# An antibody Fv against ribosomal protein bS18

Our target is small ribosomal subunit protein bS18 from Alphaproteobacteria: MMAAPRRPFFRRRKTCPFSGAGAPKIDYKDIKLLLRFVSERGKIVPSRITAVSAKKQRELARAIKRARFLSLLPYVLK

Our starting Fv, numbered sequentially along each chain, is: VH: EVQLVESGGGLVQPKGSLKLSCAASGFTFSNYYMNWVRQAPGKGLEWVARIEKKAYNYVTYYADSVKDRFTISRDDSQSMLYLQMNNLKTEDTAMYYCVRGGYTYWGQGTSVTVSS VL: DIQMTQSPASLSASVGETVTITCRASGNIDDELAWFQQKQGKSPQLLVYNADFRDDGVPSRFSGSGSGTQYSLKINSLQPEDFGSYYCQHDDGDTSTFGGGTKLEIK

Predicted complex (target, then binder):
Amino acid sequence: MMAAPRRPFFRRRKTCPFSGAGAPKIDYKDIKLLLRFVSERGKIVPSRITAVSAKKQRELARAIKRARFLSLLPYVLK
Amino acid sequence: EVQLVESGGGLVQPKGSLKLSCAASGFTFSNYYMNWVRQAPGKGLEWVARIEKKAYNYVTYYADSVKDRFTISRDDSQSMLYLQMNNLKTEDTAMYYCVRGGYTYWGQGTSVTVSS
Amino acid sequence: DIQMTQSPASLSASVGETVTITCRASGNIDDELAWFQQKQGKSPQLLVYNADFRDDGVPSRFSGSGSGTQYSLKINSLQPEDFGSYYCQHDDGDTSTFGGGTKLEIK
């Protein structure tokens, strides 16, 4: 079963949202931003889904964990 | 300024009950998870219980040593944290601290002595 | 449950020395580790959280480090006010575990 191609030749739209001019700063106090990168149950969303670079993923994970400790974000629900 | 003031400690016999209170002020109480931490005389720190904020359905967690005997609760309208302690044991003798999420702010503690 | 093994249990040092206190977790805790100081007769005070974030107002001579299962608190250039007890803590949001403590005494 073959369908029309579903993705473009270019991969530019799958670039790290934290790279480049005008990219948002990773800030543990910016809860609206951080919430975009946690699931409904509070898990940090993998970088394969978000296109966050490995360097920025480490920075993002540390910001999220800091916000959890400070009671700004929830911990993972189990 | 952030303040946490514990009360309700005292001398109680084994198998007795006691309810601790913590009055919070200087911050929006409902925005923080809350903890009780205790310290037996001359010993180290022991975490006792946590209660989440309303946004996370007030979920509670307990140390194994107190599970089924202690109940943590909160009243956000009064900015109060509570610890109901039942079936007390001599091992529960300690200073009990009210601690805000983030662990920067601790009360001065209330002393509980369980002795026959 | 994660067990926290803190060492040494006690330590003597002189003013101006540098000391290191170590905490080992029984499993990977992904930097979810805090350090506390408790002076005699006082409530504990947070020094460091998430392995290496110094809490506001904590002197820069205190620093945390480590990863995985091994973590350390370093105190550079000890001051007379630094003696007391030190505790590591792992807190994953479900439960919390404190290390057994280190009593730091001035020689």
């Amino acid at each position: 079963m073959m369908a029309a191609p579903r993705r473009p030749f270019f991969r530019r739209r799958k670039t790290c949202p934290f790279s480049g001019a005008g990219a948002p700063k990773i800030d543990y106090k910016d809860i609206k931003l951080l919430l975009r990168f946690v699931s409904e149950r509070g898990k940090i969303v993998p970088s394969r889904i978000t296109a966050v670079s490995a360097k920025k993923q480490r920075e993002l994970a540390r910001a999220i964990k800091r916000a959890r400790f400070l009671s700004l974000l929830p911990y993972v629900l189990k | 300024e952030v303040q946490l003031v514990e009360s309700g400690g005292g001398l109680v016999q084994p198998k007795g009950s006691l309810k601790l209170s913590c009055a919070a002020s200087g911050f929006t109480f409902s925005n923080y998870y809350m903890n009780w931490v205790r310290q037996a005389p001359g010993k180290g720190l022991e975490w006792v219980a946590r209660i989440e904020k309303k946004a996370y359905n007030y979920v509670t967690y307990y140390a194994d040593s107190v599970k089924d005997r202690f109940t943590i609760s909160r009243d956000d309208s009064q900015s109060m944290l509570y610890l109901q302690m039942n079936n007390l044991k001599t091992e529960d003798t300690a200073m009990y601290y009210c601690v805000r999420g983030g662990y920067t702010y601790w009360g001065q503690g209330t002393s509980v002595t369980v002795s026959s | 449950d994660i067990q926290m093994t803190q060492s040494p249990a006690s330590l003597s040092a002189s003013v101006g020395e540098t000391v290191t206190i170590t905490c080992r977790a029984s499993g990977n805790i992904d930097d979810e580790l805090a350090w506390f100081q408790q002076k005699q007769g006082k409530s504990p005070q947070l020094l460091v959280y998430n392995a290496d974030f110094r809490d506001d107002g904590v002197p820069s001579r205190f620093s945390g480090s480590g990863s995985g299962t091994q973590y350390s608190l370093k105190i550079n250039s000890l001051q007379p006010e630094d003696f007391g007890s030190y505790y590591c803590q792992h807190d994953d949001g479900d439960t919390s575990t404190f290390g057994g403590g280190t009593k730091l005494e001035i020689k």

Every structure and outcome here is a computed prediction, with no binding measurement behind it.

## CDR-L3 and the VH loops

Let's begin with VL G93S, in CDR-L3. The way I see it, this edit is a large predicted loss for binding against our baseline, the starting design. The glycine only grazes target Y75, and with serine there the model cannot place the Fv reliably. So faint a contact hardly explains the result. The loop may need the backbone freedom of glycine, or have no room for a side chain.

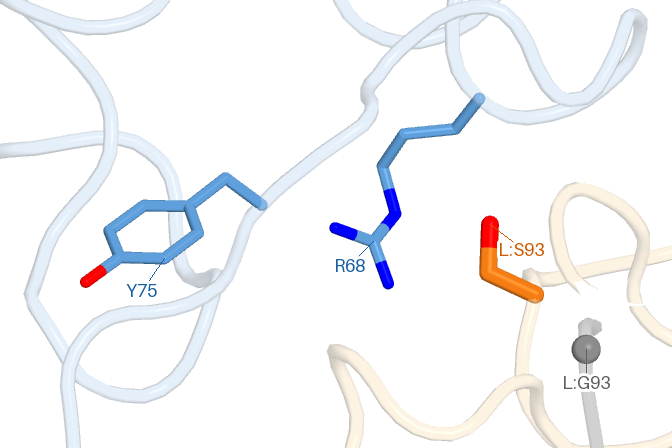
VL G93S near target R68 and Y75, with the old side chain in gray, the new one in orange and target residues in blue. Here and below, any dashes link polar atoms that lie close in one sampled model; the text counts only contacts that most of the models share.

The next design combines VH N31W, Y56N and G102L with VL D30N. We can annotate this set as strongly affinity-reducing in the prediction, and it has no dependable pose. In the baseline, VH N31 and VL D30 make backbone hydrogen bonds to target S71 and K65 respectively, while VH Y56 lies against target P74. VH G102, in CDR-H3, bonds backbone to backbone with target F69. A leucine could crowd such a close approach, but we cannot single out one edit.

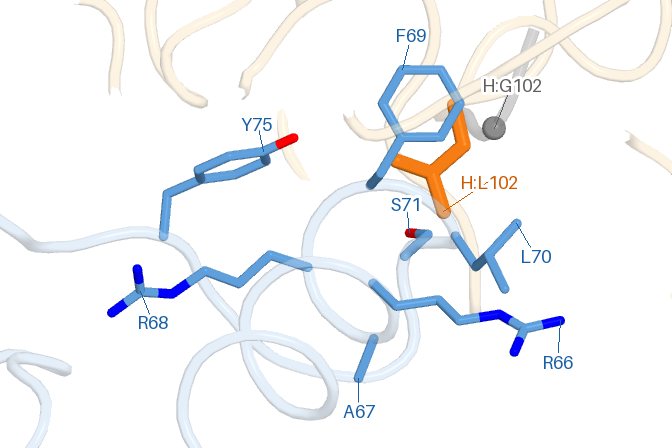
VH G102L laid onto the earlier design's pose, with target R66 through S71 and Y75.

Now take VH Y32V, Y33N and Y56M together with VL D94N. This design's predicted affinity comes out far behind the baseline, and its placement is uncertain. VH Y32 normally rests on target S71. VH Y33 hydrogen-bonds to the target's F69 backbone, bonds through its own backbone to S71, and packs against S71 and Y75. We lose both rings, the VH Y56 ring on target P74, and the charge that pairs VL D94 with target K78. Any of these could matter.

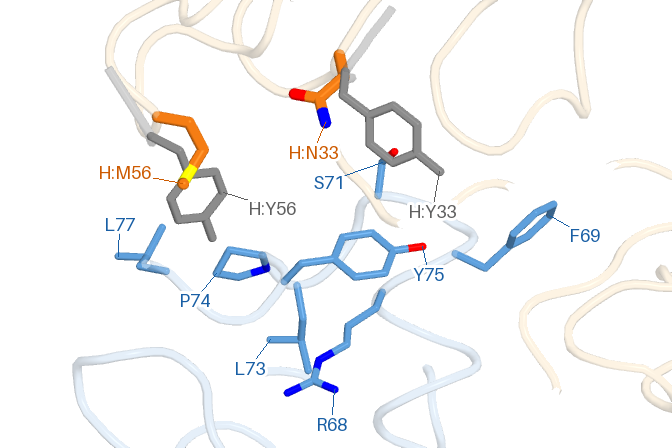
VH Y33N and Y56M, with target F69, S71, P74, Y75 and neighboring residues.

What about VH Y33S and E52P with VL A34T and Y49R? To my eye, this is a large loss for predicted binding, with no convincing complex to inspect. Serine lacks the reach of VH Y33, and proline constrains CDR-H2 where VH E52 brushes target Y75. Threonine enlarges VL A34, which sits against target F69. VL Y49, a framework residue, packs on target R66, F69 and L70 and hydrogen-bonds to R66, so arginine there would face another positive charge. These suspects remain unseparated.

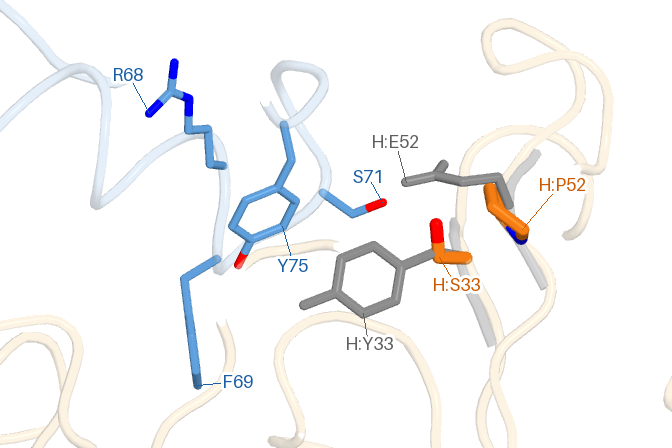
VH Y33S and E52P laid onto the earlier design's pose, with target R68, F69, S71 and Y75.

## VL and the target's basic helix

Here is a single edit in CDR-L2, VL F53D. Its predicted annotation is strongly affinity-reducing. The phenylalanine packs against target R62 and R66, whereas the aspartate design finds no reliable pose. You might expect an acid to suit those arginines. But arginine also offers a flat head and a hydrocarbon stem, and I infer that covering them matters more here than adding a short, charged side chain.

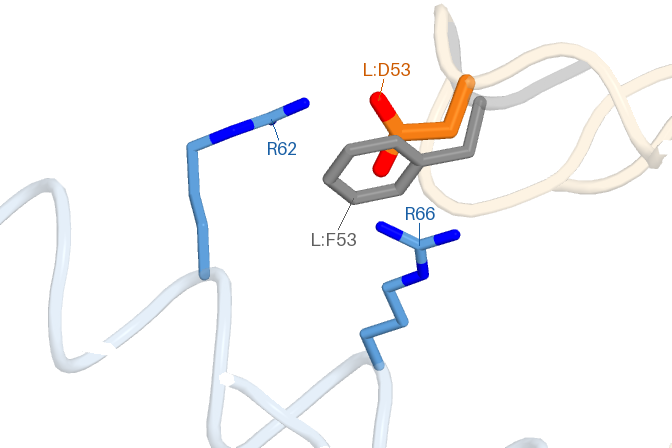
VL F53D laid onto the earlier design's pose, beside target R62 and R66.

We turn to VH Y56V and G101E with VL Y49W and G93A. The modelled affinity falls far short of the baseline, and the pose is unresolved. Valine shortens the VH side chain that covers target P74. Glutamate puts charge where VH G101 skims the hydrophobic target residues F69 and L70. Tryptophan enlarges VL 49, and alanine replaces the glycine near target Y75. That last edit echoes VL G93S, although this design cannot isolate its effect.

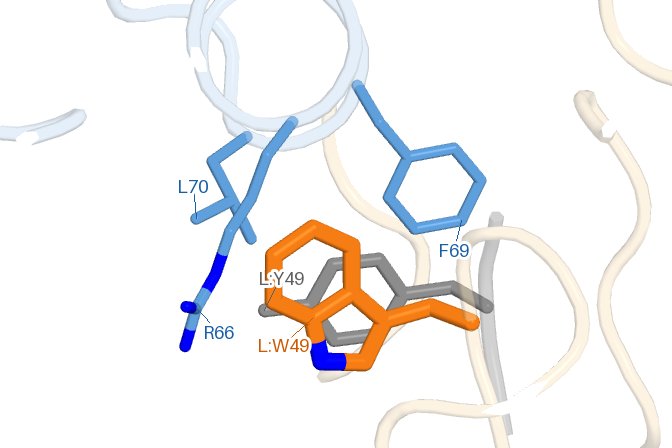
VL Y49W laid onto the earlier design's pose, with target R66, F69 and L70.

Next is VL D30L, in CDR-L1. As I read it, this is a large predicted loss for binding, with no trustworthy pose. The aspartate's hydrogen bond to target K65 uses its backbone, which leucine also has, so that contact alone does not explain the result. Perhaps the acid shapes the loop or helps attract this basic helix. All the edits so far are left behind.

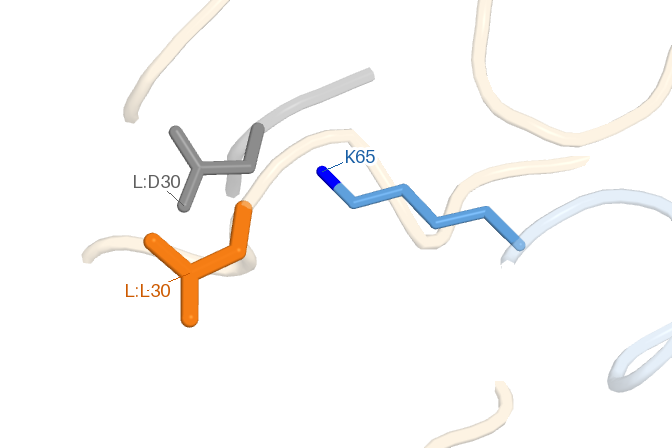
VL D30L beside target K65.

Now consider VL Y49I by itself. The predicted annotation is affinity-enhancing, and this design becomes the baseline. Isoleucine still packs on target R66, F69 and L70, but gives up the tyrosine's hydrogen bond to R66. Neighboring VL N50 now bonds to target R66 and, through its backbone, to R62, while VL E32 gains a salt bridge with target K65.

There are costs: VL A34 and L46 come away from target F69, and VH Y33 loses its backbone bond to target S71. My inference is that the smaller hydrophobic side chain lets VL settle differently against the helix, with the new polar contacts outweighing those losses.

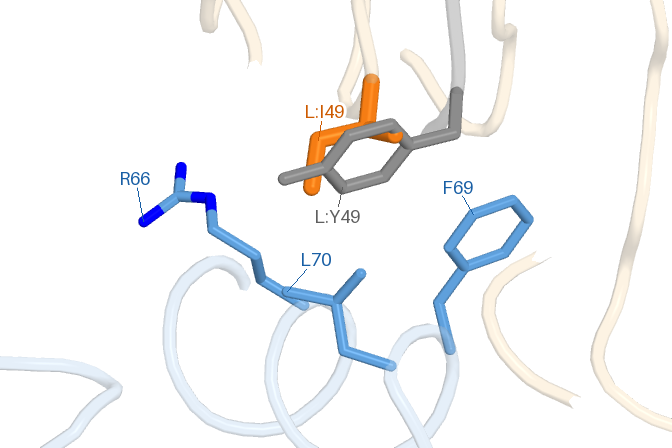
VL Y49I with target R66, F69 and L70.

Next door, we try VL N50P. Its predicted affinity comes out behind the new baseline, so asparagine stays. Proline makes a backbone bond to target R66 and packs on F69, but the backbone bond to R62 and the side-chain bond to R66 are gone. That fits a residue with neither a backbone NH nor a polar side chain.

Elsewhere, VL A34 and L46 return to target F69, and VL D52 pairs with target R66. Against that, VL D31 and E32 lose their salt bridges to target R58 and K65, and VH N31 loses its bond to target S71. The extra packing apparently does not repay the polar losses.

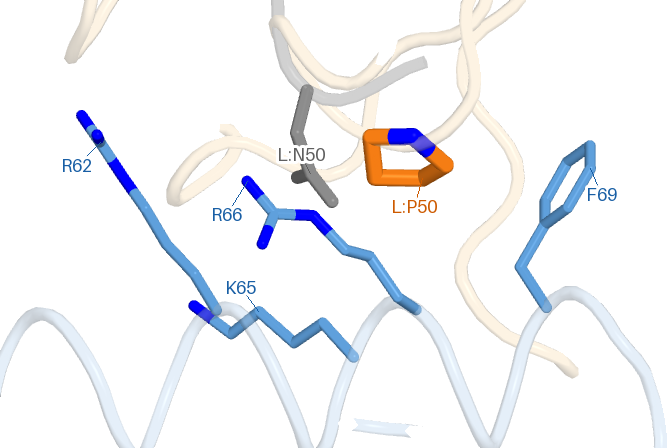
VL N50P with target R62, K65, R66 and F69.

## The VL loops, from the target's tail to its helix

Back in CDR-L3, we make VL D92I. I read this as a loss for predicted binding, and we keep the aspartate. It has no persistent target contact, and isoleucine only brushes target Y75, while VL A34 regains its packing on target F69. These contacts do not account for the decline.

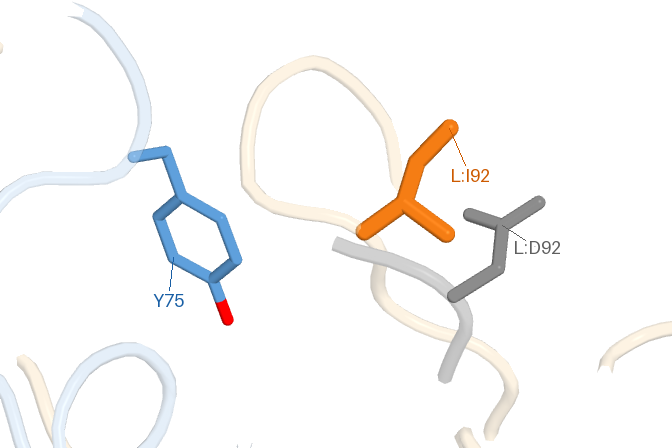
VL D92I near target Y75.

Further along the loop comes VL D94Y. We can mark it as affinity-enhancing in the prediction, and it goes into the baseline. Although the aspartate pairs with target K78 in the starting design, by this stage it holds no lasting contact. Tyrosine packs along K78 and hydrogen-bonds to the backbone of target V76. Meanwhile, VH Y33 recovers its backbone bond to target S71, and VH K53 bonds to the S71 backbone. A long aromatic side chain with a polar tip seems well suited to reaching this tail.

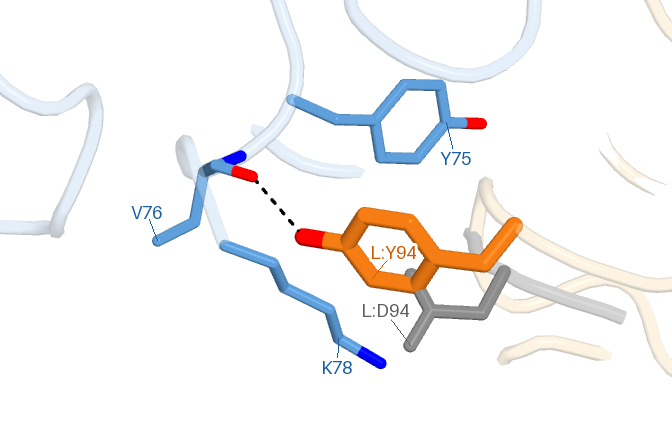
VL D94Y with target Y75, V76 and K78.

With that tyrosine in place, we revisit VL D92I. The computed affinity comes out behind the baseline, and the edit is dropped. Either residue makes only glancing contact with target Y75. Around it, VH Y33 gains packing on Y75, VL D91 hydrogen-bonds to Y75, and VL E32 packs on target K65. However, VH Y56 leaves target L77, and VL Y94 loses its bond to target V76. The cost may lie in that looser hold on the tail.

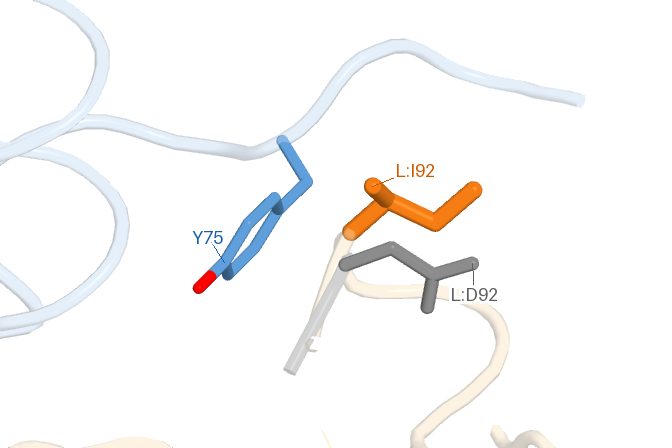
VL D92I beside target Y75.

Now we combine VL E32D, D52N, F53L and Y94F. The way I see it, this is a large predicted loss, leaving no credible pose and the baseline unchanged. Each edit looks conservative, yet each removes something in use. VL E32 shortens where it pairs with target K65, and VL D52 loses the charge that pairs with target R62. VL F53 loses the ring lying on target Y28 and R66, and VL Y94 loses the hydroxyl available to target V76. We cannot apportion the damage.

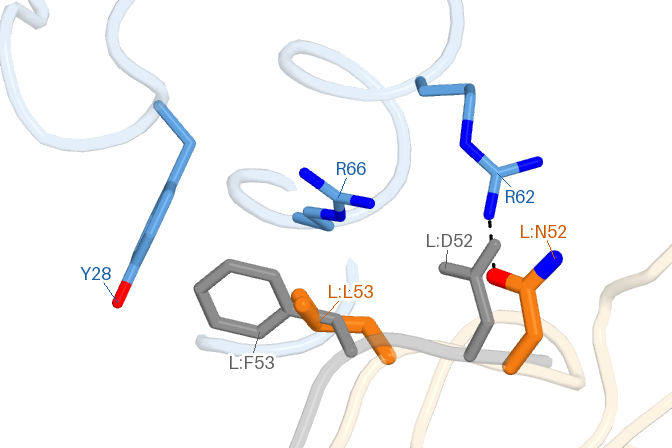
VL F53L and D52N with target Y28, R62 and R66.

Then we try VL Y94T alone. The predicted annotation is affinity-reducing, so tyrosine remains. Threonine sustains neither the bond to target V76 nor the packing on K78. It has a hydroxyl too, but on a much shorter side chain. Taken with the aspartate result, this suggests that reach and packing surface matter here.

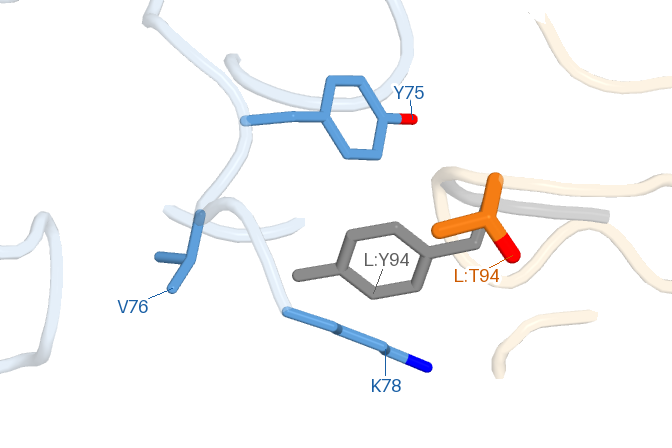
VL Y94T with target Y75, V76 and K78.

Now take VL D31Y, I49Y, D92I and T95S together. The predicted affinity comes out ahead, and this design becomes the baseline. VL Y31 trades a salt bridge with target R62 for packing against it. The restored VL Y49 hydrogen-bonds to target R66 and retains the packing on R66, F69 and L70, while VL N50 loses its bond to R66. VL I92 still only grazes target Y75, and VL 95 has no stable contact before or after.

Elsewhere, VH Y33 gains packing on target Y75, and VL E32 on target K65. VH Y56 shifts from target L77 to L73, and VH Y32 leaves target S71. Notice that this set reverses an earlier gain and includes an edit that fares worse alone. The tyrosine on target R62 might compensate, or the edits might cooperate, but no design isolates the cause.

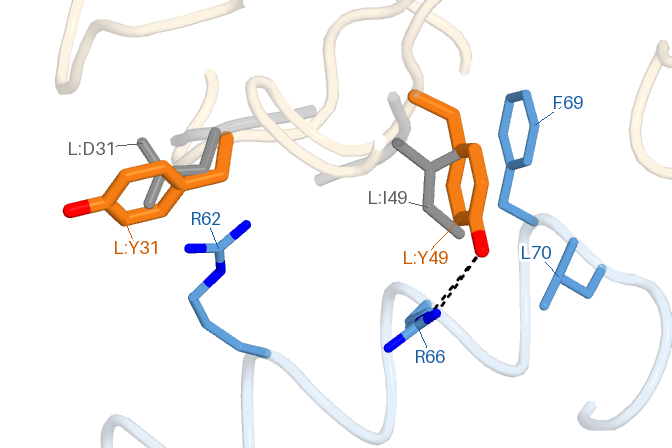
VL I49Y and D31Y with target R62, R66, F69 and L70.

## What this target wants

That design is the best overall, with a confidently modelled interface and predicted binding far better than at the start. It carries VL D31Y, D92I, D94Y and T95S, and its sequence is: VH: EVQLVESGGGLVQPKGSLKLSCAASGFTFSNYYMNWVRQAPGKGLEWVARIEKKAYNYVTYYADSVKDRFTISRDDSQSMLYLQMNNLKTEDTAMYYCVRGGYTYWGQGTSVTVSS VL: DIQMTQSPASLSASVGETVTITCRASGNIDYELAWFQQKQGKSPQLLVYNADFRDDGVPSRFSGSGSGTQYSLKINSLQPEDFGSYYCQHDIGYSSTFGGGTKLEIK

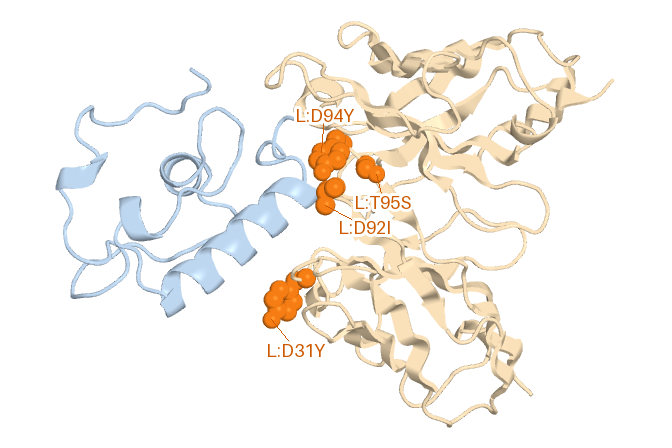
The whole final complex, with the target in pale blue, the binder in pale orange and side chains that differ from the start as orange spheres.

The predictions favor a hydrophobic enclosure for target F69, built from VH Y33 and Y103 with VL A34, L46 and Y49. At VL 49, either tyrosine or isoleucine serves, depending on its neighbors. VH G102 meets the F69 backbone, VH N31, Y33 and K53 hydrogen-bond to target S71, and VH Y56 covers target L73 and P74. These VH residues are never edited singly, so the case for keeping them rests mainly on their contacts.

Along the basic helix, the predictions favor a mixture of acids and rings. VL D30 and D52 pair with target K65 and R62, VL Y31 and F53 lie against target R62 and R66, and VL N50 bonds through its backbone to R62. At the tail, they favor tyrosine at VL 94, packed on target K78.

They disfavor leucine at VL 30, proline at VL 50, aspartate at VL 53, serine in place of VL G93, short side chains at VL 94, and VL D92I on its own. Even on this positively charged surface, the models ask for aromatic packing alongside well-placed negative charge.